Predicted changes to a nanobody against the flagellar protein FlbD

What is the target? It is FlbD, a flagellar protein from Bacillota, and the sequence used here may be only one domain of it.

Target sequence: MIYLSRLNGEILAINSDLIEFIEETPNTVISMTTGRKIVVLEGIDEVIDKILEYKRRIFVEDTPITKYRRNEV

Where does the binder sit? The modelled site joins a strand, Glu20 to Glu24, to a helix running from Ile44 to Arg56. Phe21, Ile22, Ile44, Ile48, Ile51 and Leu52 make it greasy; Glu20, Glu23, Glu24, Asp45 and Asp49 ring it with negative charge, and Lys55 and Arg56 add positive charge at one end.

What is the binder? It is a nanobody, a single antibody domain that grips with three loops, CDR1 to CDR3. Its residues are numbered straight along the chain, not by an antibody scheme.

Starting binder sequence: QVQLQQSGGGLVQAGGSLRLSCAASGRTSKLYQFGWFRQAPGKEREFVGGIYRSNGYTTYADSVRGRFTISRDDAKATVYLQMNSLKPEDTAVYYCATSRRFSLNGREEVYDIWGQGTQVTVSS

Computed backbone of the complex, before any changes:
């Protein structure tokens, strides 16, 4: 989960795995795989950095779901 | 509009190295990610690796991980593919591509701007 701010300042948590793509027009717009579009205060580079940092942590410290649930290899 | 100009490539012996370049021109401020693809004769185009603009996060196909390195020069709007320990199986036309959208997957459909391709031939 990553935390972003709606234009009105409300904080929301977004499951980054459900993000289809992100664009800036000129606001940062997050298109979800569900078809929802979410407009946030953060600039597009900040949003992308948060997503990539979350993904990096998953790869380094967290593959236990695949390793531990399906097999031990 | 954005154009990609590729350079580098050529013939190299197995175990050798090459560096490919991909220079972007035009309105590059909205290019959020670059990818490298390759297509061997008679095969479909495949993802090689990608780099995100902001923090340099890179991804690689398993077949090239540890041998290829993607880097970026923001001042020149140029992305590089450093290919080390080349194998005959790396012989292909290499394409760089970029997108005005960000997406984490290496799906070809995300990339809407493509370079012209450059031949890499690795002899044994």
């Amino acid at each position: 989960m990553i935390y972003l701010s709606r234009l009105n300042g409300e904080i929301l948590a977004i499951n980054s795995d459900l993000i289809e793509f992100i664009e800036e027009t000129p606001n940062t717009v997050i298109s979800m795989t569900t078809g929802r579009k979410i407009v946030v205060l953060e600039g597009i580079d900040e949003v992308i950095d948060k997503i990539l940092e979350y993904k990096r942590r998953i790869f380094v410290e967290d593959t236990p779901i695949t390793k531990y649930r399906r097999n031990e290899v | 509009q954005v154009q990609l100009q590729q350079s580098g490539g050529g013939l190299v012996q197995a175990g050798g190295s090459l560096r490919l370049s991909c220079a972007a021109s035009g309105r590059t401020s909205k290019l959020y990610q670059f990818g490298w693809f390759r297509q061997a004769p008679g095969k479909e185009r495949e993802f090689v690796g990608g780099i995100y603009r902001s923090n340099g996060y890179t991804t690689y196909a398993d077949s090239v991980r540890g041998r290829f390195t993607i880097s970026r020069d923001d001042a020149k709007a140029t992305v590089y593919l450093q290919m080390n320990s080349l194998k005959p199986e790396d012989t292909a036309v290499y394409y760089c591509a970029t997108s005005r959208r960000f997406s984490l997957n290496g799906r070809e459909e995300v990339y809407d701007i493509w370079g012209q391709g450059t031949q890499v031939t690795v002899s044994s």

How does it hold on at the start? In CDR3, Phe102 lies among Ile22, Ile48, Ile51 and Leu52 and pairs backbone to backbone with Ile22. Ser103 hydrogen-bonds to the backbone of Glu20, while Leu104 and Arg101 add side-chain contacts. In CDR2, Arg53 forms a salt bridge with Asp45, and Tyr57 covers Leu52, Lys55 and Arg56. In CDR1, Tyr32 rests against Ile44 and Ile48.

How sure is all this? The structures and the direction of every binding change are computed, and no measurement has confirmed them. In each round, mutations are made to the parent, the best design so far.

1. Is this binder improved by asparagine 55 to glycine? Asn55, in CDR2, only grazes the target's Leu52 and Arg56.
Result: It appears not; predicted binding is about the same, and the parent stays as it was. Gly55 keeps a faint touch on Arg56, and the modelled pose shifts. Asn55 has little contact to lose, which probably explains the small effect.

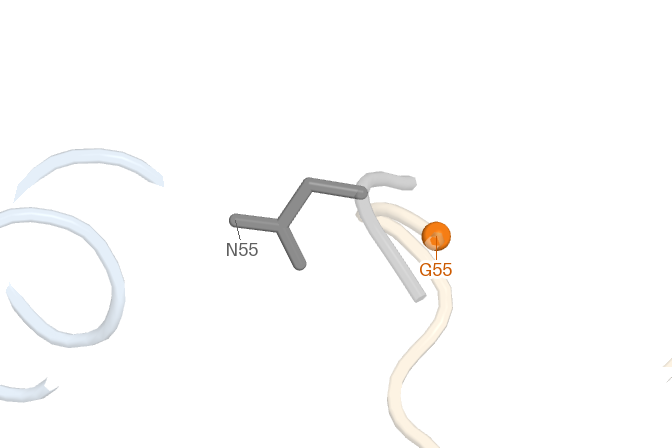
Close-up of asparagine 55 to glycine, old side chain gray and new one orange (target residues would be blue, but none is close enough to be drawn), with the old binder laid onto the new pose. Throughout, dashed lines are the polar contacts of just the one model drawn; the discussion ignores those that don't recur across predictions.

2. What does lysine 30 to leucine do to binding? Lys30, in CDR1, sits near the target's Glu24 with only light contact.
Result: It is predicted to weaken binding, so the parent is unchanged. The model finds no reliable placement for the variant, so there are no new contacts to read. Leucine has no charge to offer Glu24, and this is a likely part of the loss.

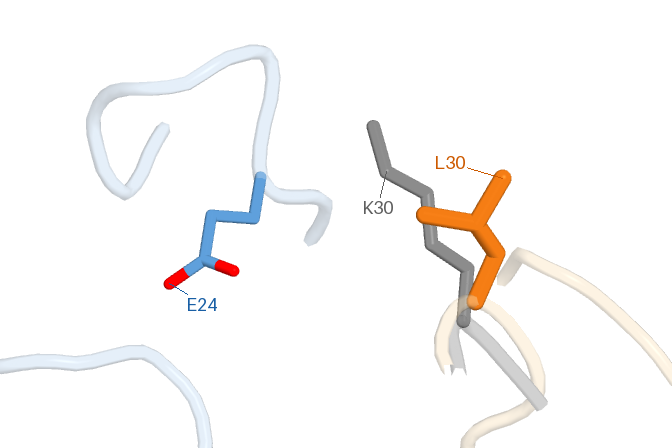
Close-up of lysine 30 to leucine beside target residue Glu24, with the variant laid onto the earlier design's pose.

3. With tyrosine 32 to methionine, would the binder hold the target more firmly? Tyr32, in CDR1, lies against Ile44 and Ile48 on the target helix.
Result: Yes, more firmly, by prediction, and Met32 joins the parent. Met32 still touches Ile44 but no longer Ile48, and as the pose shifts Leu104 lets go of Ile51. The listed contacts shrink, so they do not explain the gain. Methionine is at least greasy enough to suit Ile44.

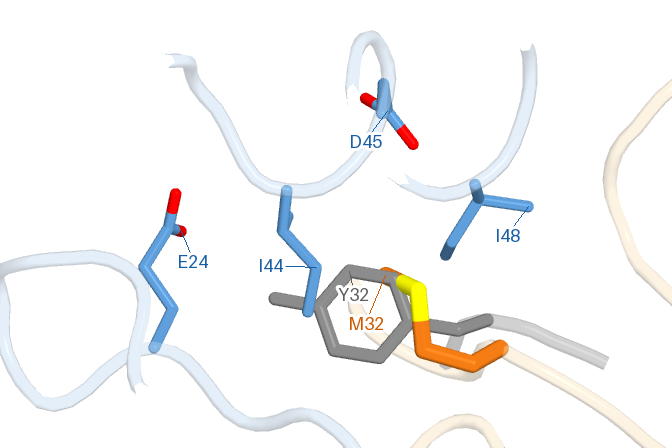
Close-up of tyrosine 32 to methionine near target residues Glu24, Ile44, Asp45 and Ile48.

4. What is the expected affinity change for the variant with tyrosine 57 to tryptophan, arginine 100 to phenylalanine and arginine 101 to histidine? In the parent, Tyr57 covers Leu52, Arg100 brushes Ile22, and Arg101 lies along Phe21 and Glu23.
Result: A large decrease, and the parent stays. The complex is not placed with any confidence, so new contacts cannot be described. Two arginines leave a site rich in acidic residues, which may contribute, but the three mutations cannot be separated.

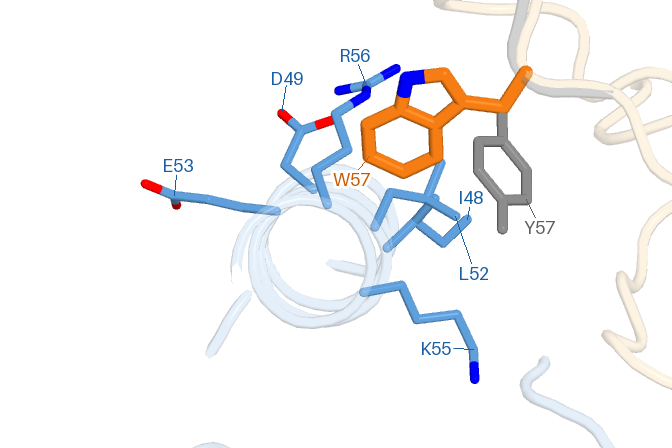
Close-up of tyrosine 57 to tryptophan near target residues Ile48, Asp49, Leu52, Glu53, Lys55 and Arg56, with the variant laid onto the earlier design's pose.

5. Describe the binding consequence of the serine 103 to arginine variant. Ser103, in CDR3, has its side chain hydrogen-bonded to the backbone of Glu20 and also rests on Phe21.
Result: Decline, and a large one in the prediction; Ser103 is kept. No trustworthy pose emerges for Arg103. Arginine is far bulkier than serine, so it probably does not fit where the small side chain did, even with the acidic Glu20 close by.

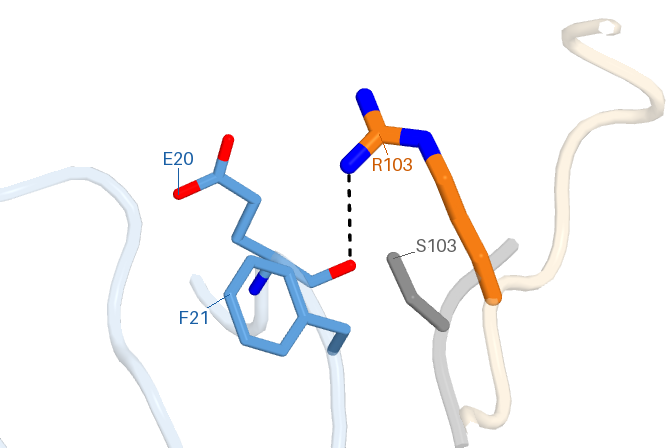
Close-up of serine 103 to arginine near target residues Glu20 and Phe21.

6. Is this binder improved by leucine 104 to phenylalanine? Leu104, in CDR3, touches Leu52 and the side chain of Lys55 on the target helix.
Result: It appears not; predicted binding worsens greatly, and the parent is retained. The model cannot settle the variant on the target. Both side chains are greasy, so the size and shape of the phenylalanine ring are the likelier problem.

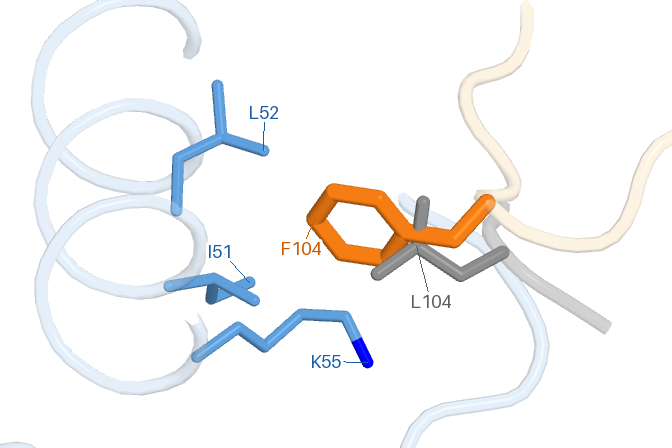
Close-up of leucine 104 to phenylalanine near target residues Ile51, Leu52 and Lys55.

7. What does valine 110 to methionine do to binding? Val110, near the end of CDR3, has no lasting contact with the target.
Result: It is predicted to strengthen binding, and Met110 joins Met32 in the parent. The pose shifts, and Met110 now lies against Glu20 and Phe21. The longer, greasy side chain probably reaches a part of the strand that valine was too short to use.

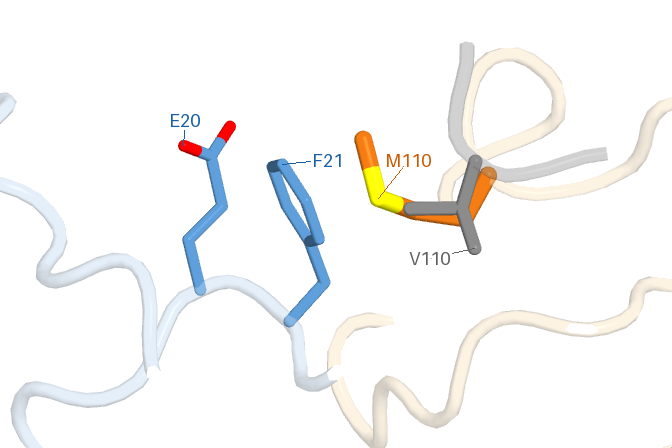
Close-up of valine 110 to methionine near target residues Glu20 and Phe21.

8. With asparagine 105 to leucine, would the binder hold the target more firmly? Asn105, in CDR3, lightly touches Glu20.
Result: No, much less firmly, by prediction; the parent keeps Asn105. Leu105 finds no stable partner. As the pose moves, Arg101 gains a salt bridge with Glu23, but Ser54 loses its hydrogen bond to Asp49, Tyr57 leaves Leu52 and Phe102 leaves Ile51. Swapping a polar side chain for a greasy one beside an acidic residue probably does not help.

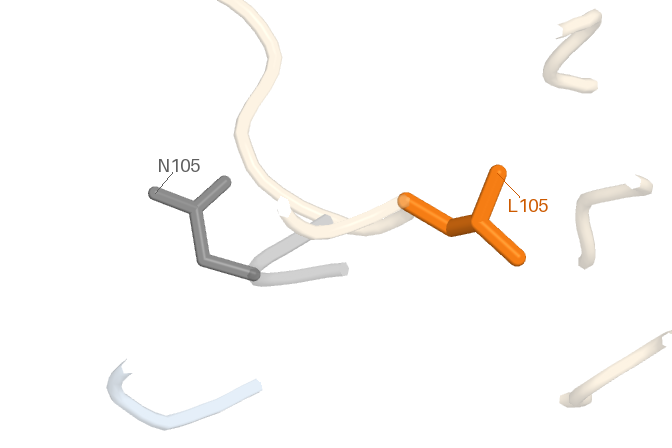
Close-up of asparagine 105 to leucine, with the old binder laid onto the new pose and no target residue close enough to be drawn.

9. What is the expected affinity change for the arginine 53 to lysine variant? Arg53, in CDR2, holds Asp45 through a salt bridge.
Result: A large decrease, so Arg53 remains in the parent. The variant has no dependable pose. Lysine keeps the positive charge, so charge alone does not account for the loss; its shorter side chain may fail to reach Asp45 from this position.

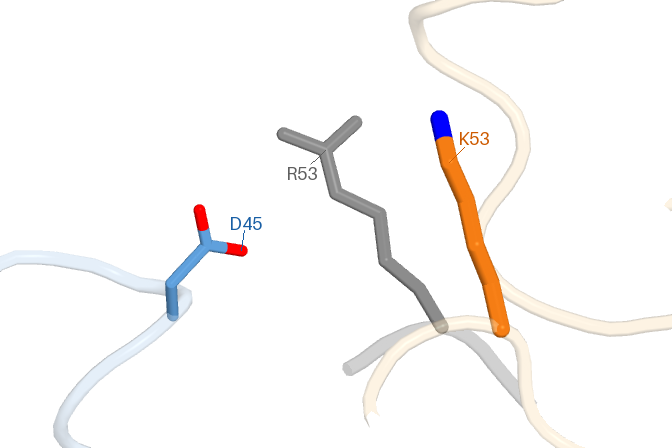
Close-up of arginine 53 to lysine near target residue Asp45.

10. Describe the binding consequence of the tyrosine 57 to glutamine variant. Tyr57, in CDR2, lies over Leu52.
Result: Decline, again large in the prediction, and the parent stands. The model gives no firm placement. Glutamine is polar and has no aromatic ring, so it is probably a poor cover for a greasy leucine.

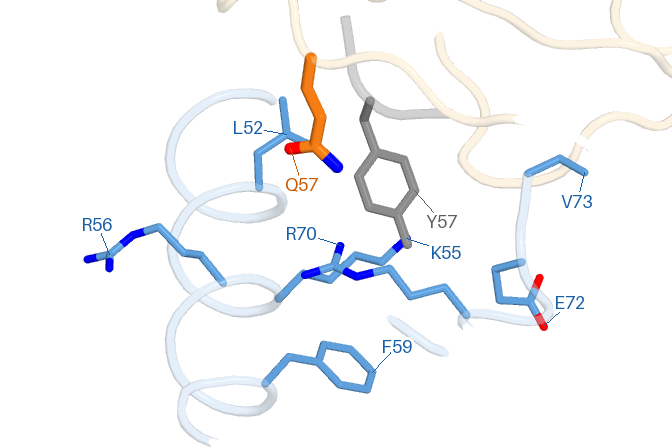
Close-up of tyrosine 57 to glutamine near target residues Leu52, Lys55, Arg56, Phe59, Arg70, Glu72 and Val73.

11. Is this binder improved by asparagine 55 to glycine, now that the parent carries Met32 and Met110? Asn55 again does little more than graze Leu52 and Arg56.
Result: It appears not; this time predicted binding worsens greatly, and Asn55 stays. Gly55 keeps a slight touch on Arg56, the pose shifts, and Leu104 loses Leu52. That lost greasy contact may matter, but it hardly seems enough to explain so large a drop. The same mutation was neutral in the starting design, so its effect depends on its surroundings.

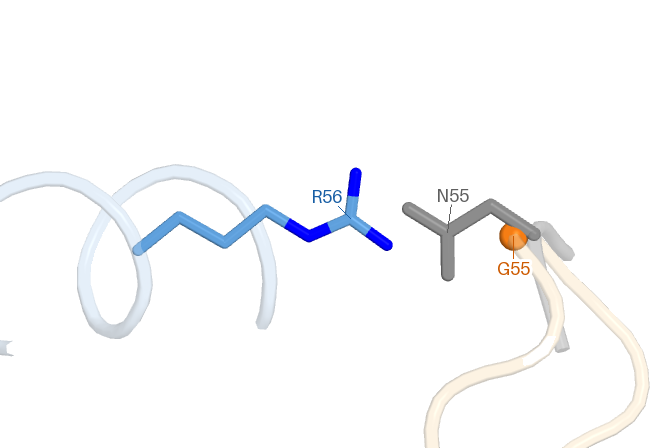
Close-up of asparagine 55 to glycine near target residue Arg56, with the old binder laid onto the new pose.

12. What does serine 103 to lysine do to binding? Ser103 still hydrogen-bonds to the backbone of Glu20 and rests on Phe21.
Result: It is predicted to weaken binding greatly, and the parent keeps its serine. No pose can be relied on. As with arginine here, a long side chain replaces a small one, and crowding is the likeliest reason.

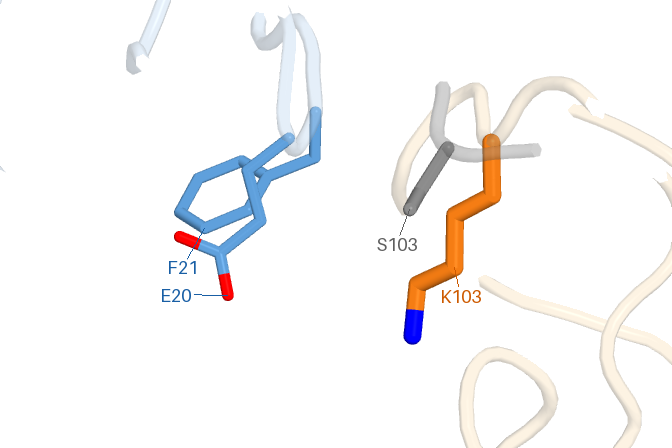
Close-up of serine 103 to lysine near target residues Glu20 and Phe21.

13. With methionine 32 to tyrosine, arginine 53 to lysine and asparagine 105 to leucine together, would the binder hold the target more firmly? In the parent, Met32 touches Ile44, Arg53 bridges to Asp45, and Asn105 skims Glu20.
Result: No, less firmly, by prediction, and the parent is unchanged. Tyr32 reaches both Ile44 and Ile48, but Lys53 and Leu105 hold nothing steadily. In the shifted pose Tyr52 and Asn55 gain Leu52, while Tyr57 and Leu104 lose it and Ser103 loses its hydrogen bond to Glu20. The lost polar links may outweigh the gains, though no one mutation can be blamed.

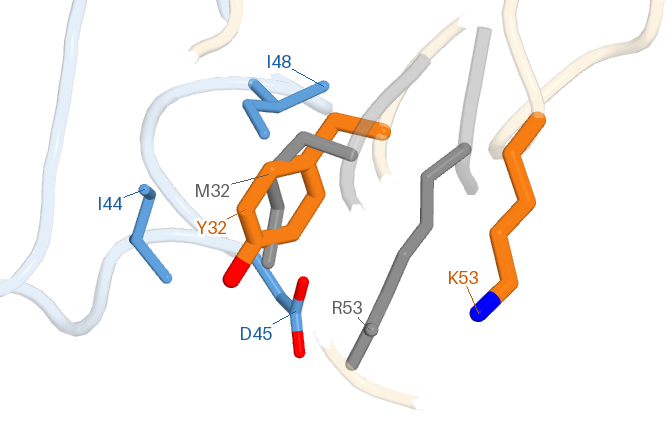
Close-up of methionine 32 to tyrosine and arginine 53 to lysine near target residues Ile44, Asp45 and Ile48.

14. What is the expected affinity change for the variant with glutamine 33 to methionine, arginine 53 to lysine and asparagine 105 to leucine? Gln33, in CDR1, has no lasting target contact; Arg53 bridges to Asp45, and Asn105 touches Glu20 lightly.
Result: A large decrease, and the parent stays. None of the three new side chains finds a stable partner. The pose shifts, and Met32 leaves Ile44, Ser54 loses its hydrogen bond to Asp49, and Tyr57 leaves Leu52. Losing the salt bridge to Asp45 probably hurts, but the shares cannot be divided.

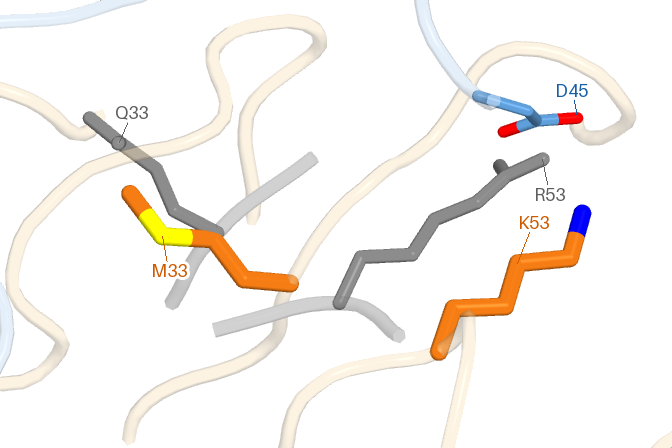
Close-up of arginine 53 to lysine and glutamine 33 to methionine near target residue Asp45.

15. Describe the binding consequence of threonine 59 to isoleucine, phenylalanine 102 to tyrosine and asparagine 105 to glutamine. Thr59 has no steady contact, Asn105 only skims Glu20, and Phe102 sits among Ile22, Ile48, Ile51 and Leu52 while its backbone pairs with that of Ile22.
Result: Decline, a large one in the prediction; the parent is kept. The model does not place this variant reliably. Tyrosine would bring a polar hydroxyl into greasy surroundings, a possible cause, but the mutations were made together and none can be singled out.

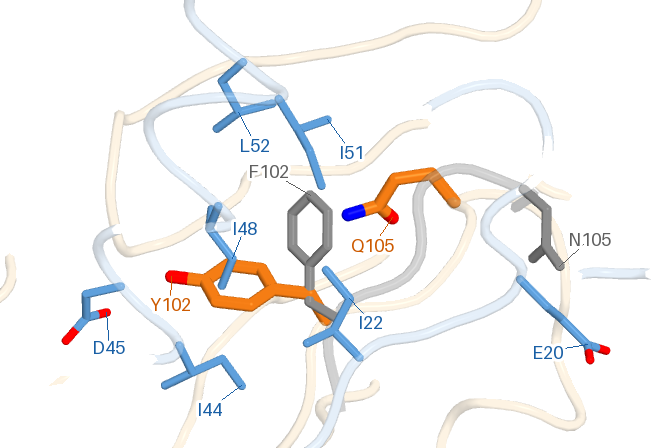
Close-up of phenylalanine 102 to tyrosine and asparagine 105 to glutamine near target residues Glu20, Ile22, Ile44, Asp45, Ile48, Ile51 and Leu52, with the variant laid onto the earlier design's pose.

16. Is this binder improved by methionine 32 to tyrosine, arginine 53 to lysine and asparagine 55 to glycine together? Met32 touches Ile44, Arg53 bridges to Asp45, and Asn55 grazes Leu52 and Arg56.
Result: It appears so; predicted binding improves, and all three mutations join the parent. Tyr32 meets Ile44, Asp45 and Ile48. Lys53 lies against Ile48 and Leu52 and forms a salt bridge with Asp49 in place of the old one with Asp45. Gly55 holds nothing steadily, Arg101 now touches Glu23, and Ser54 loses its hydrogen bond to Asp49. In this shifted pose lysine probably finds an acidic partner within reach; the credit belongs to the set, not to any one member.

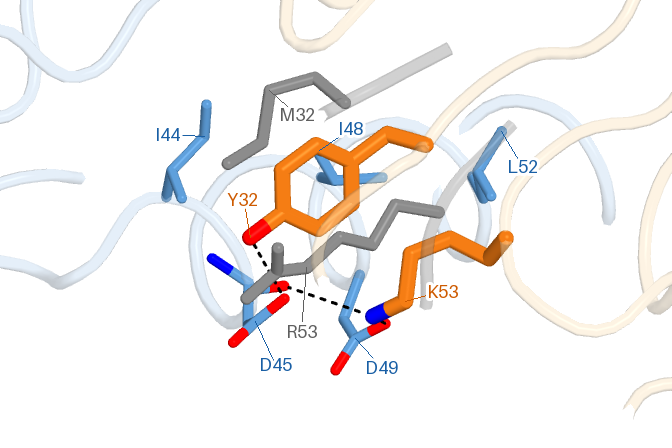
Close-up of arginine 53 to lysine and methionine 32 to tyrosine near target residues Ile44, Asp45, Ile48, Asp49 and Leu52.

Which design is best overall? It is the one from the last round. It differs from the start by Lys53, Gly55 and Met110, with Tyr32 restored, and is predicted to bind far better than the start.

Final binder sequence: QVQLQQSGGGLVQAGGSLRLSCAASGRTSKLYQFGWFRQAPGKEREFVGGIYKSGGYTTYADSVRGRFTISRDDAKATVYLQMNSLKPEDTAVYYCATSRRFSLNGREEMYDIWGQGTQVTVSS

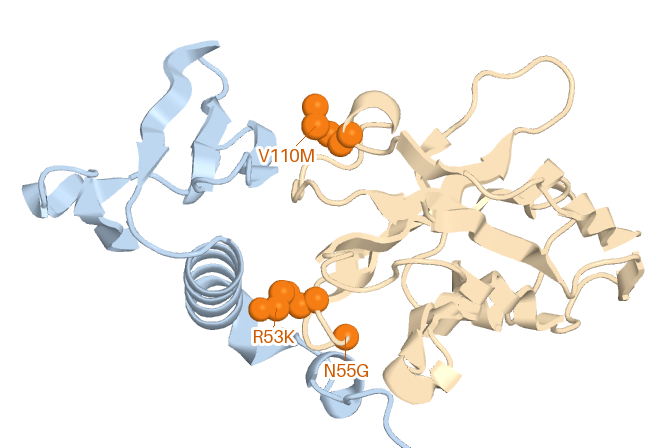
The whole final complex, target pale blue and binder pale orange, with the side chains that differ from the start shown as orange spheres.

What does this target want from a binder? The predictions favor a greasy core with charged and polar contacts around it. At the core, Phe102 fills the space between strand and helix; its only replacement, tyrosine, failed in company, so the case for phenylalanine is suggestive. Leu104 looks best left as leucine, since phenylalanine does badly. Tyr57 looks worth keeping over Leu52: glutamine fails there, and tryptophan was never tried alone.

What suits the strand? Position 103 favors a small side chain that can hydrogen-bond to the backbone of Glu20, and both long, positive replacements fare far worse. Position 110 favors a longer greasy side chain, such as methionine, against Phe21. Asn105 is better not made greasy: leucine fails alone, and no set that changes this position succeeds.

What suits the acidic rim? Positive charge does: Lys30 faces Glu24 in the final model, Arg101 lies by Glu23, and position 53 pairs with Asp45 or Asp49. Lysine at 53 does badly alone yet belongs to the winning set, so charge must come with a pose that lets it reach.

What should be avoided? The predictions warn against bulk at 103 and 104, loss of the ring at 57 and loss of charge at 30. They also warn against judging a mutation once and for all. Glycine 55 is neutral, harmful or part of a gain depending on its neighbors, and position 32 accepts either methionine or tyrosine against Ile44, so both positions are best retested whenever the parent changes.